# Designing a nanobody against C-factor

The target is C-factor from Strongyloidea.

Target sequence: MNNAGIWVKYVTKQEPNRADFMKNMDVNAVGVAILTQNLLPLLRQSAARVKGDFSLDRAAILNISATYGSISKNTTGSGPLKGLAYMTSKSALNSLMKTMSIDLSSDGILVANFCPGWMQTDMGGPKAPLTVDQSAAELVSSFAKLNKKHHGGFFSRSLQAIPY

Starting nanobody, numbered sequentially: QVQLVESGGGLAKPGGSLRLSCVATGTISVILQMGWYRQAPGKDRELVAEIEYLGTINYADSVKGRFTISRDDAKNAVYLQMSDLKSEDTAVYYCNIVMLKEEGKIIKPRSYWGQGTRVTVSS

Backbone model:
Amino acid sequence: MNNAGIWVKYVTKQEPNRADFMKNMDVNAVGVAILTQNLLPLLRQSAARVKGDFSLDRAAILNISATYGSISKNTTGSGPLKGLAYMTSKSALNSLMKTMSIDLSSDGILVANFCPGWMQTDMGGPKAPLTVDQSAAELVSSFAKLNKKHHGGFFSRSLQAIPY
Amino acid sequence: QVQLVESGGGLAKPGGSLRLSCVATGTISVILQMGWYRQAPGKDRELVAEIEYLGTINYADSVKGRFTISRDDAKNAVYLQMSDLKSEDTAVYYCNIVMLKEEGKIIKPRSYWGQGTRVTVSS
């Protein structure tokens, strides 16, 4: 898993292209929202069956975002990244998930957003077989540590908080 | 067309320090992520540290507090300052970059690896 969603290049000073802009928004934010809503009845049923505080065993929505969606960390603009639309779409995803975390709090559904970075799935060349990707294992380990203090948060692969 | 050249490896005593450097040369676009991995004999390659374009850093638990990663985008370079070295740090250290690549309208990042530099920590 190297990247979630799509990155259609878009720069501020280009000729306007609604389709290219909306492709980023549609795949990275709107699609996630609709999928979440379609699954919500099942998530609420799962949460109702398991007593306790927020946990993965109860019900959780874990989203893959990107650091490029952090408004606070955006000090460079989209410049060489060609990411005006991409960065916008990830900020929209972050806002979407934060809003849903508040809306779903009474249901006991844990919501958290993650920036996994650019994870490597092929670390070998002709001299060695492929090995388990440590970055993916770290992300899974972080998922296992999730509890109520992480609800509505935005985190790195190692569960370090990232500002929105 | 892209080469990663590591340097700074060698022998160190426990408690010592080393500084690894890696410079990317060739046709270089935006480097989205730079990192260091290591592989000890008989073990899988593992992440040591990585630093993303906007500054997000991740460290392996085993090196937190002892190693510091940094990048210099003007030189297309990434560094690993290793302090308080332990015998467990003995490994071949590999530089990795993830570079922005355009395929038509789509950005599809691509990964590149260095040849490795050996670090040996022994008394």

All structures and effects on binding here are computed predictions, not measurements.

## Step 1: Q to R at position 33, Y to L at position 53

The binder's Q33, in CDR1, lies against target W118 and hydrogen-bonds to its backbone. Its Y53, in CDR2, touches target L81. Are these replacements worth making?

Prediction: Probably not; binding is expected to fall. R33 keeps both contacts but brings positive charge near target R157, while L53 only grazes the target. Either could contribute. The starting design remains the baseline.

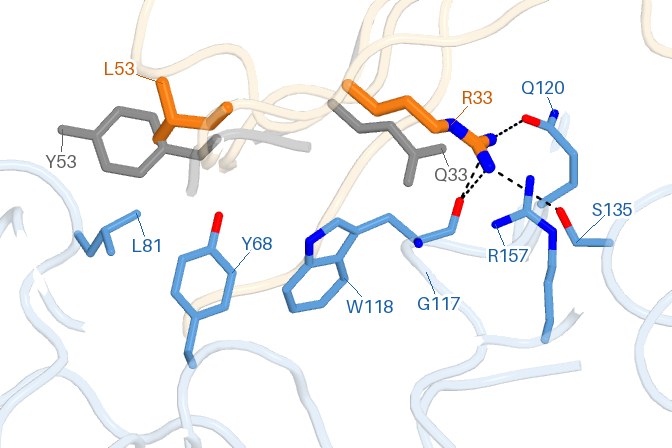
Q to R at position 33 and Y to L at position 53 near target W118, R157 and L81, with old side chains gray, new ones orange and target residues blue. Dashes in these pictures mark polar contacts in a single prediction; the text follows the consensus of the predictions, so the two can differ.

## Step 2: L to I at position 54

The binder's L54, in CDR2, rests on target T67 and Y68. Does isoleucine improve predicted binding over the baseline?

Prediction: No, the two are on a par. The similarly sized I54 covers the same residues. Hydrogen bonds from binder Q33 and S111 disappear without evident cost. The baseline stays.

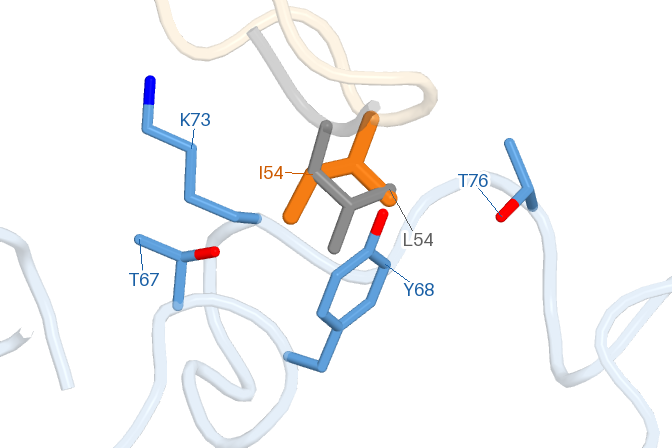
L to I at position 54, beside target T67 and Y68.

## Step 3: Y to L at position 53

The binder's Y53, touching target L81, is now replaced alone. What outcome would you anticipate?

Prediction: Essentially no change in binding, so the baseline stands. L53 hardly reaches target Y68 or L81, suggesting that the ring is dispensable here and that R33 caused the decline in step 1.

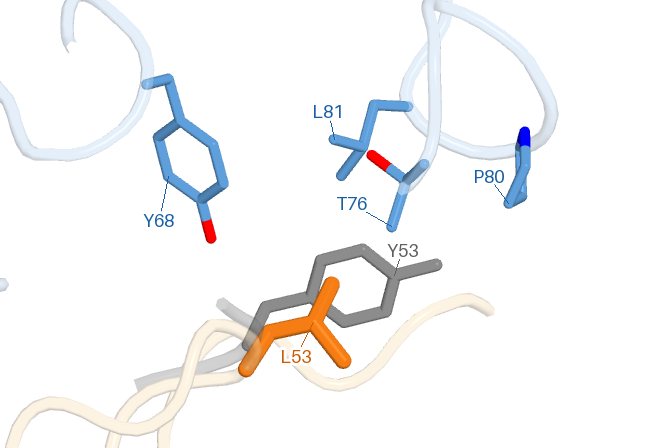
Y to L at position 53, near target Y68 and L81.

## Step 4: N to D at position 96

The binder's N96, at the base of CDR3, only brushes target Q120. Would you expect aspartate to loosen the hold?

Prediction: No, the modelled hold is about the same. D96 hydrogen-bonds to Q120, but binder R45 and W113 lose contact with target M123, perhaps offsetting the gain. The replacement is dropped.

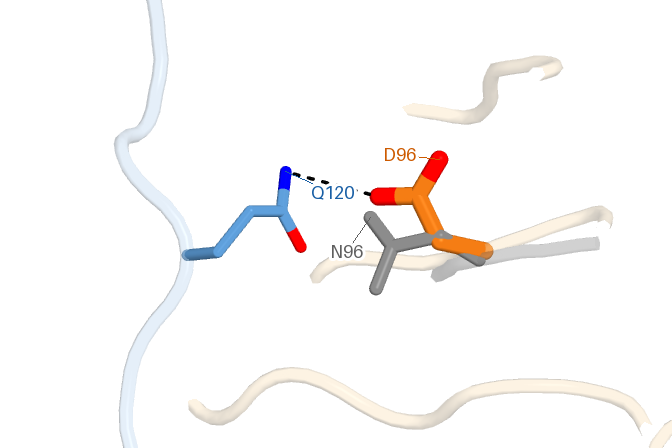
N to D at position 96, beside target Q120.

## Step 5: N to E at position 58, S to F at position 111

The binder's N58, in CDR2, hydrogen-bonds to target S158, and its S111, in CDR3, to target Q120. Do these replacements tighten or loosen predicted binding?

Prediction: They appear to tighten it, and both enter the baseline. Despite the like charge of target E138 nearby, the longer E58 hydrogen-bonds to S156, S158, Q160 and the R157 backbone. F111 trades its hydrogen bond for packing against target W118, M119 and Q120. Either the polar network or the aromatic cover could explain the gain.

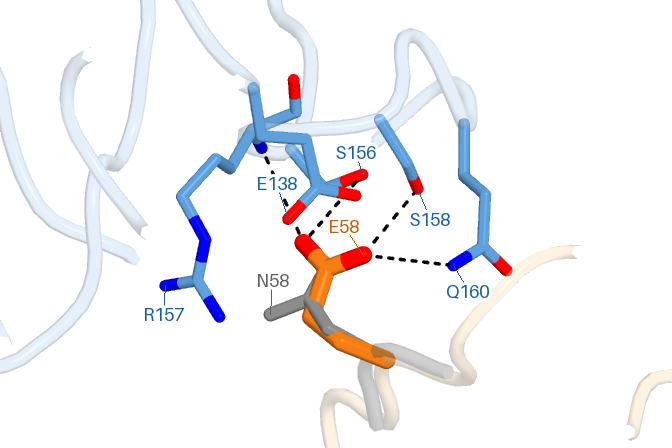
N to E at position 58, among target E138, S156, R157, S158 and Q160.

## Step 6: Q to M at position 33, K to Y at position 105

The binder's Q33 bonds to the target's W118 backbone. Its K105, in CDR3, packs and forms a salt bridge with target D20, and pairs backbones with K9. Is this pair worth trying?

Prediction: Probably not; weaker binding is expected, and the baseline is kept. M33 still touches W118 but loses the hydrogen bond. Y105 keeps the backbone pairing but exchanges D20 for target V8. Either lost polar contact may matter.

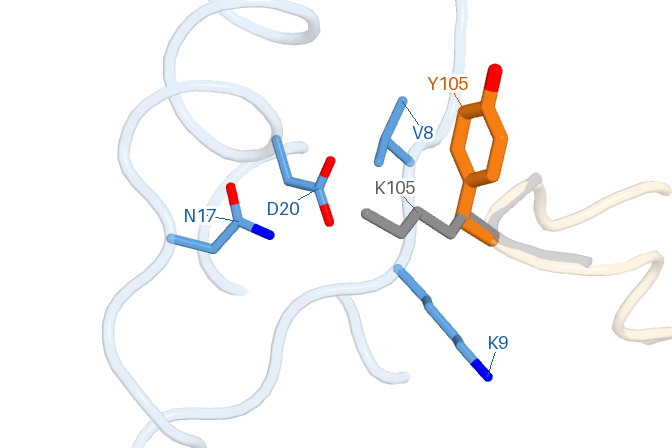
K to Y at position 105, near target V8, K9 and D20.

## Step 7: V to A at position 30, Y to D at position 53

The binder's V30, in CDR1, touches target P80, and its Y53 now touches both Y68 and L81. Does this version improve on the baseline?

Prediction: No, computed binding is comparable, and neither is kept. A30 still reaches P80, while D53 gives up L81 but hydrogen-bonds to Y68. Both positions seem to tolerate smaller residues.

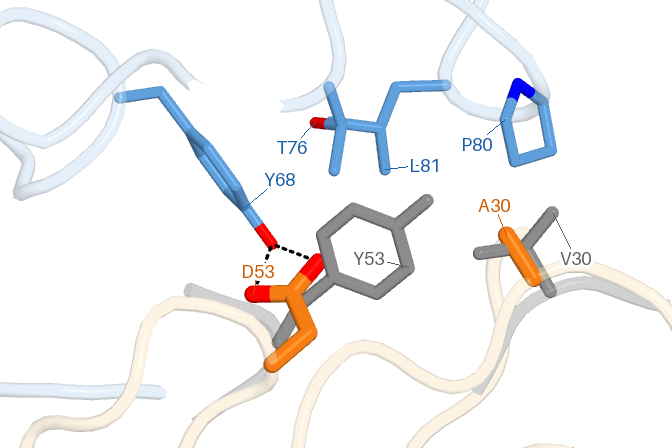
V to A at position 30 and Y to D at position 53, near target P80 and Y68.

## Step 8: V to I at position 30, K to R at position 105

The binder's V30 contacts target P80, and its K105 contacts D20 and the K9 backbone. What would you anticipate from two conservative replacements?

Prediction: A decline in binding, leaving the baseline in place. I30 still touches P80. R105 keeps the salt bridge and backbone pairing but no longer packs against D20. Fit may matter beyond charge, though I30 could also be responsible.

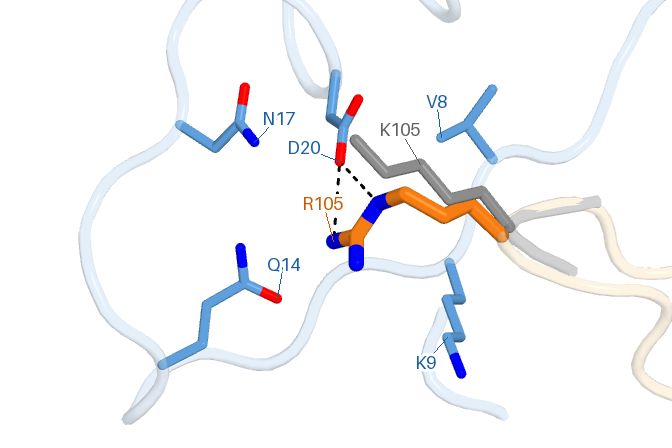
K to R at position 105, near target K9 and D20.

## Step 9: L to R at position 100

The binder's L100, in CDR3, sits against target W7 and L81. Would you expect arginine to weaken binding?

Prediction: No, it is modelled as roughly unchanged. R100 loses W7, hydrogen-bonds to the L81 backbone and lies against the similarly charged target K82. Gains and losses may cancel. The baseline keeps leucine.

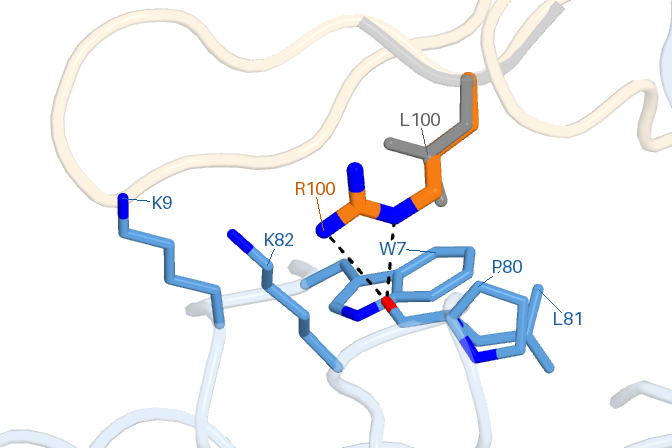
L to R at position 100, near target W7, L81 and K82.

## Step 10: Q to L at position 33

The binder's Q33 both packs and hydrogen-bonds at target W118. With leucine, is predicted binding tighter or looser?

Prediction: Looser, by the look of it, so Q33 stays. L33 retains only the packing, and binder E58 loses its contacts with target R157. Glutamine's neutral, polar tip seems to suit this site, although step 2 shows that losing its hydrogen bond is not always costly.

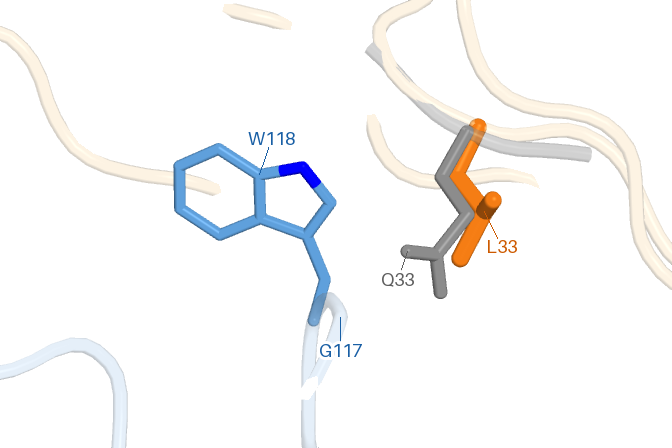
Q to L at position 33, beside target G117 and W118.

## Step 11: E to D at position 102, K to L at position 105

The binder's E102, in CDR3, forms salt bridges with target K9 and K82, while its K105 forms one with D20. Are these replacements worthwhile?

Prediction: Probably not; binding is predicted to drop, and both are discarded. D102 retains both bridges, but L105 abandons D20 for target V8. All three replacements of K105 lose packing against D20, a plausible shared cause, though none is tested alone.

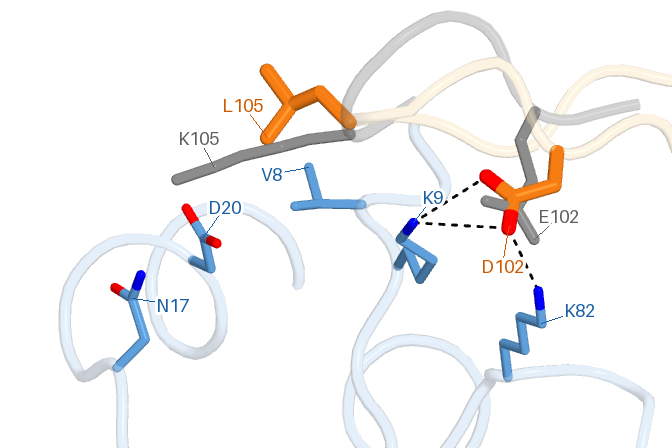
E to D at position 102 and K to L at position 105, near target K9, D20 and K82.

## Step 12: T to I at position 56

The binder's T56, in CDR2, only skims target T67, K73 and S156. Does isoleucine bring better predicted binding than the baseline?

Prediction: Yes, it improves, and I56 joins the baseline. The larger, nonpolar side chain settles against target T67, K73 and I162, probably filling space that threonine leaves open.

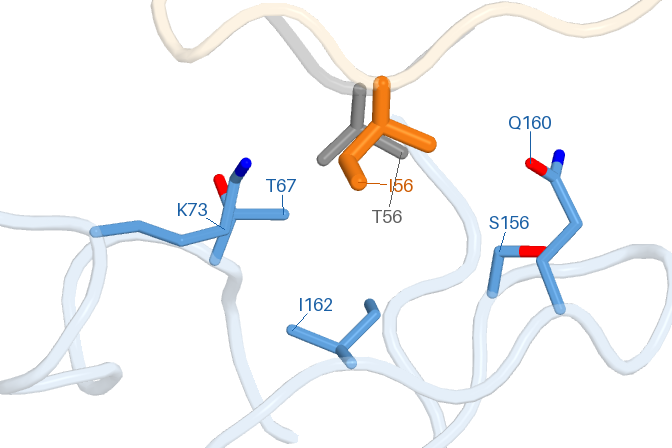
T to I at position 56, among target T67, K73 and I162.

## Step 13: E to Y at position 52, E to Y at position 58

In CDR2, the binder's E52 packs and hydrogen-bonds with target T67, while its E58 bonds across S156, R157, S158 and Q160. What do you anticipate from two tyrosines?

Prediction: A large decline in binding, so both glutamates stay. Y52 leaves T67 for target G117. Y58 touches S158 and hydrogen-bonds to E138, but the earlier network is gone, as are backbone bonds from binder L54 and I57. Bulky rings probably cannot reproduce the glutamates' bonding geometry.

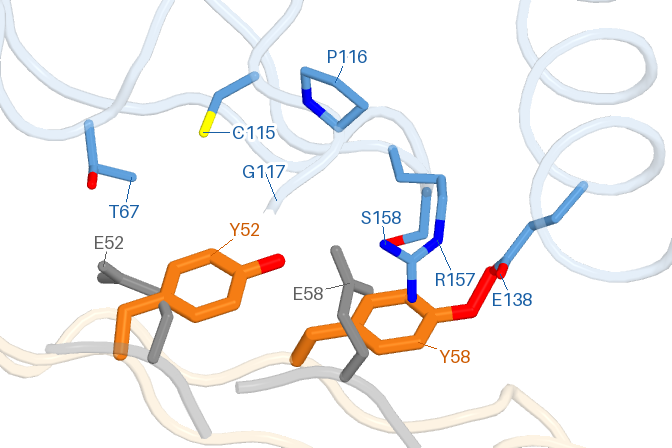
E to Y at positions 52 and 58, near target T67, G117, E138 and S158.

## Step 14: E to T at position 52

The binder's E52, bonded to target T67, is replaced alone. Would you expect threonine to loosen the hold?

Prediction: Yes, the computed hold loosens, and the baseline is retained. T52 makes no consistent target contact, and backbone bonds from binder L47 and L54 vanish. Threonine is probably too short to reach T67.

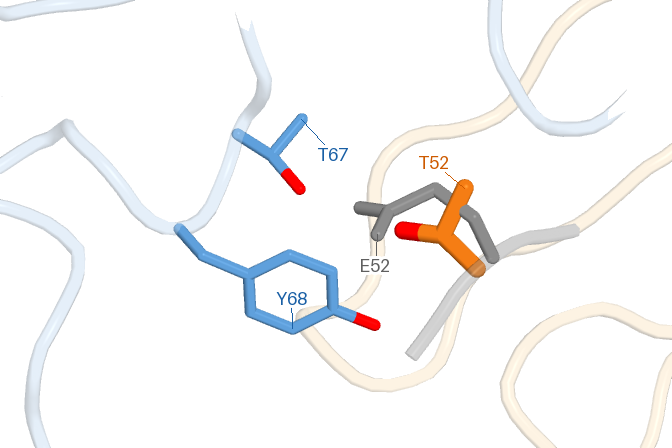
E to T at position 52, near target T67 and Y68.

## Step 15: V to T at position 30, L to Y at position 54

The binder's V30 touches target P80. Its L54 now rests on T67, Y68 and K73, with a backbone bond to K73. Which way does predicted binding move?

Prediction: It appears tighter, and both replacements enter the baseline. T30 keeps the packing and adds a hydrogen bond to the P80 backbone. Y54 loses the backbone bond but extends its packing to target N74, and binder Y53 gains a hydrogen bond to T76. Either replacement may supply the gain.

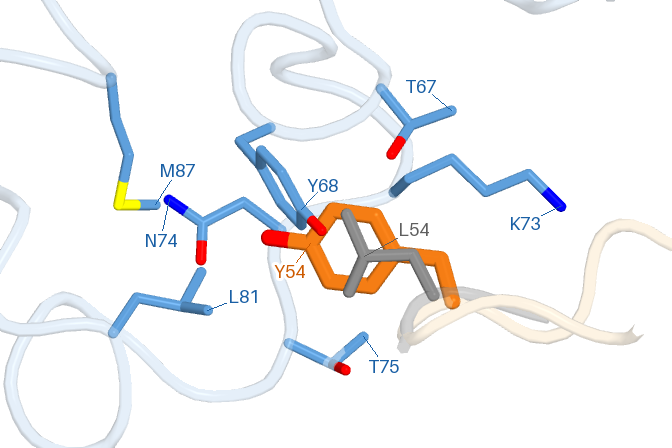
L to Y at position 54, among target T67, Y68, K73 and N74.

## Step 16: Q to R at position 33, Y to L at position 54

The binder's Q33 bonds to the target's W118 backbone, and its Y54 spans T67, Y68, K73 and N74. Is this combination worth making?

Prediction: Probably not; binding is expected to weaken, and the baseline stands. R33 preserves the W118 contacts, while L54 covers only Y68 and K73. The smaller footprint may hurt, but R33 is also implicated in step 1, so the cause remains unresolved.

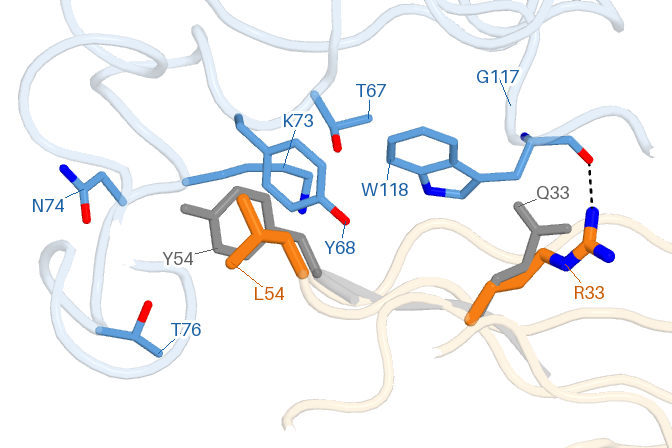
Q to R at position 33 and Y to L at position 54, near target W118, Y68 and K73.

## The resulting design

The best design comes from step 15 and carries T30, Y54, I56, E58 and F111. It is predicted to bind far better than the starting nanobody, with a confidently modelled interface.

Final sequence: QVQLVESGGGLAKPGGSLRLSCVATGTISTILQMGWYRQAPGKDRELVAEIEYYGIIEYADSVKGRFTISRDDAKNAVYLQMSDLKSEDTAVYYCNIVMLKEEGKIIKPRFYWGQGTRVTVSS

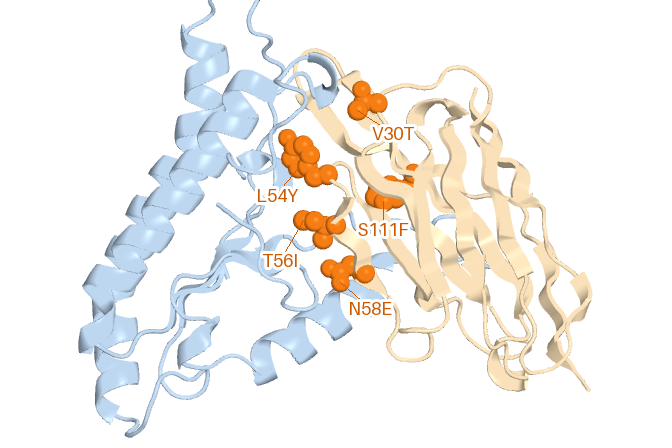
The final complex, with the target pale blue, the binder pale orange and side chains that differ from the start as orange spheres.

## What this target wants from a binder

In CDR2, the predictions favor glutamate at position 52 to reach target T67, and nonpolar isoleucine at position 56 against T67 and I162. Two pairs are favored without separate credit: E58 by target S156 to S158 with F111 over W118 to Q120, and T30 at target P80 with Y54 across T67, Y68, K73 and N74.

They also favor keeping the neutral, polar Q33 at target W118 and, less certainly, K105 against target D20. Binder L32, V98 and P109 on W118, and the salt bridges from E50 to R157 and from position 102 to K9 and K82, persist, though their importance is untested. Positions 53, 96 and 100 tolerate the replacements tried.

The predictions argue against arginine or purely nonpolar residues at position 33, threonine at position 52, tyrosines at positions 52 and 58 together, and probably replacing K105. An added hydrogen bond alone does not ensure a predicted gain.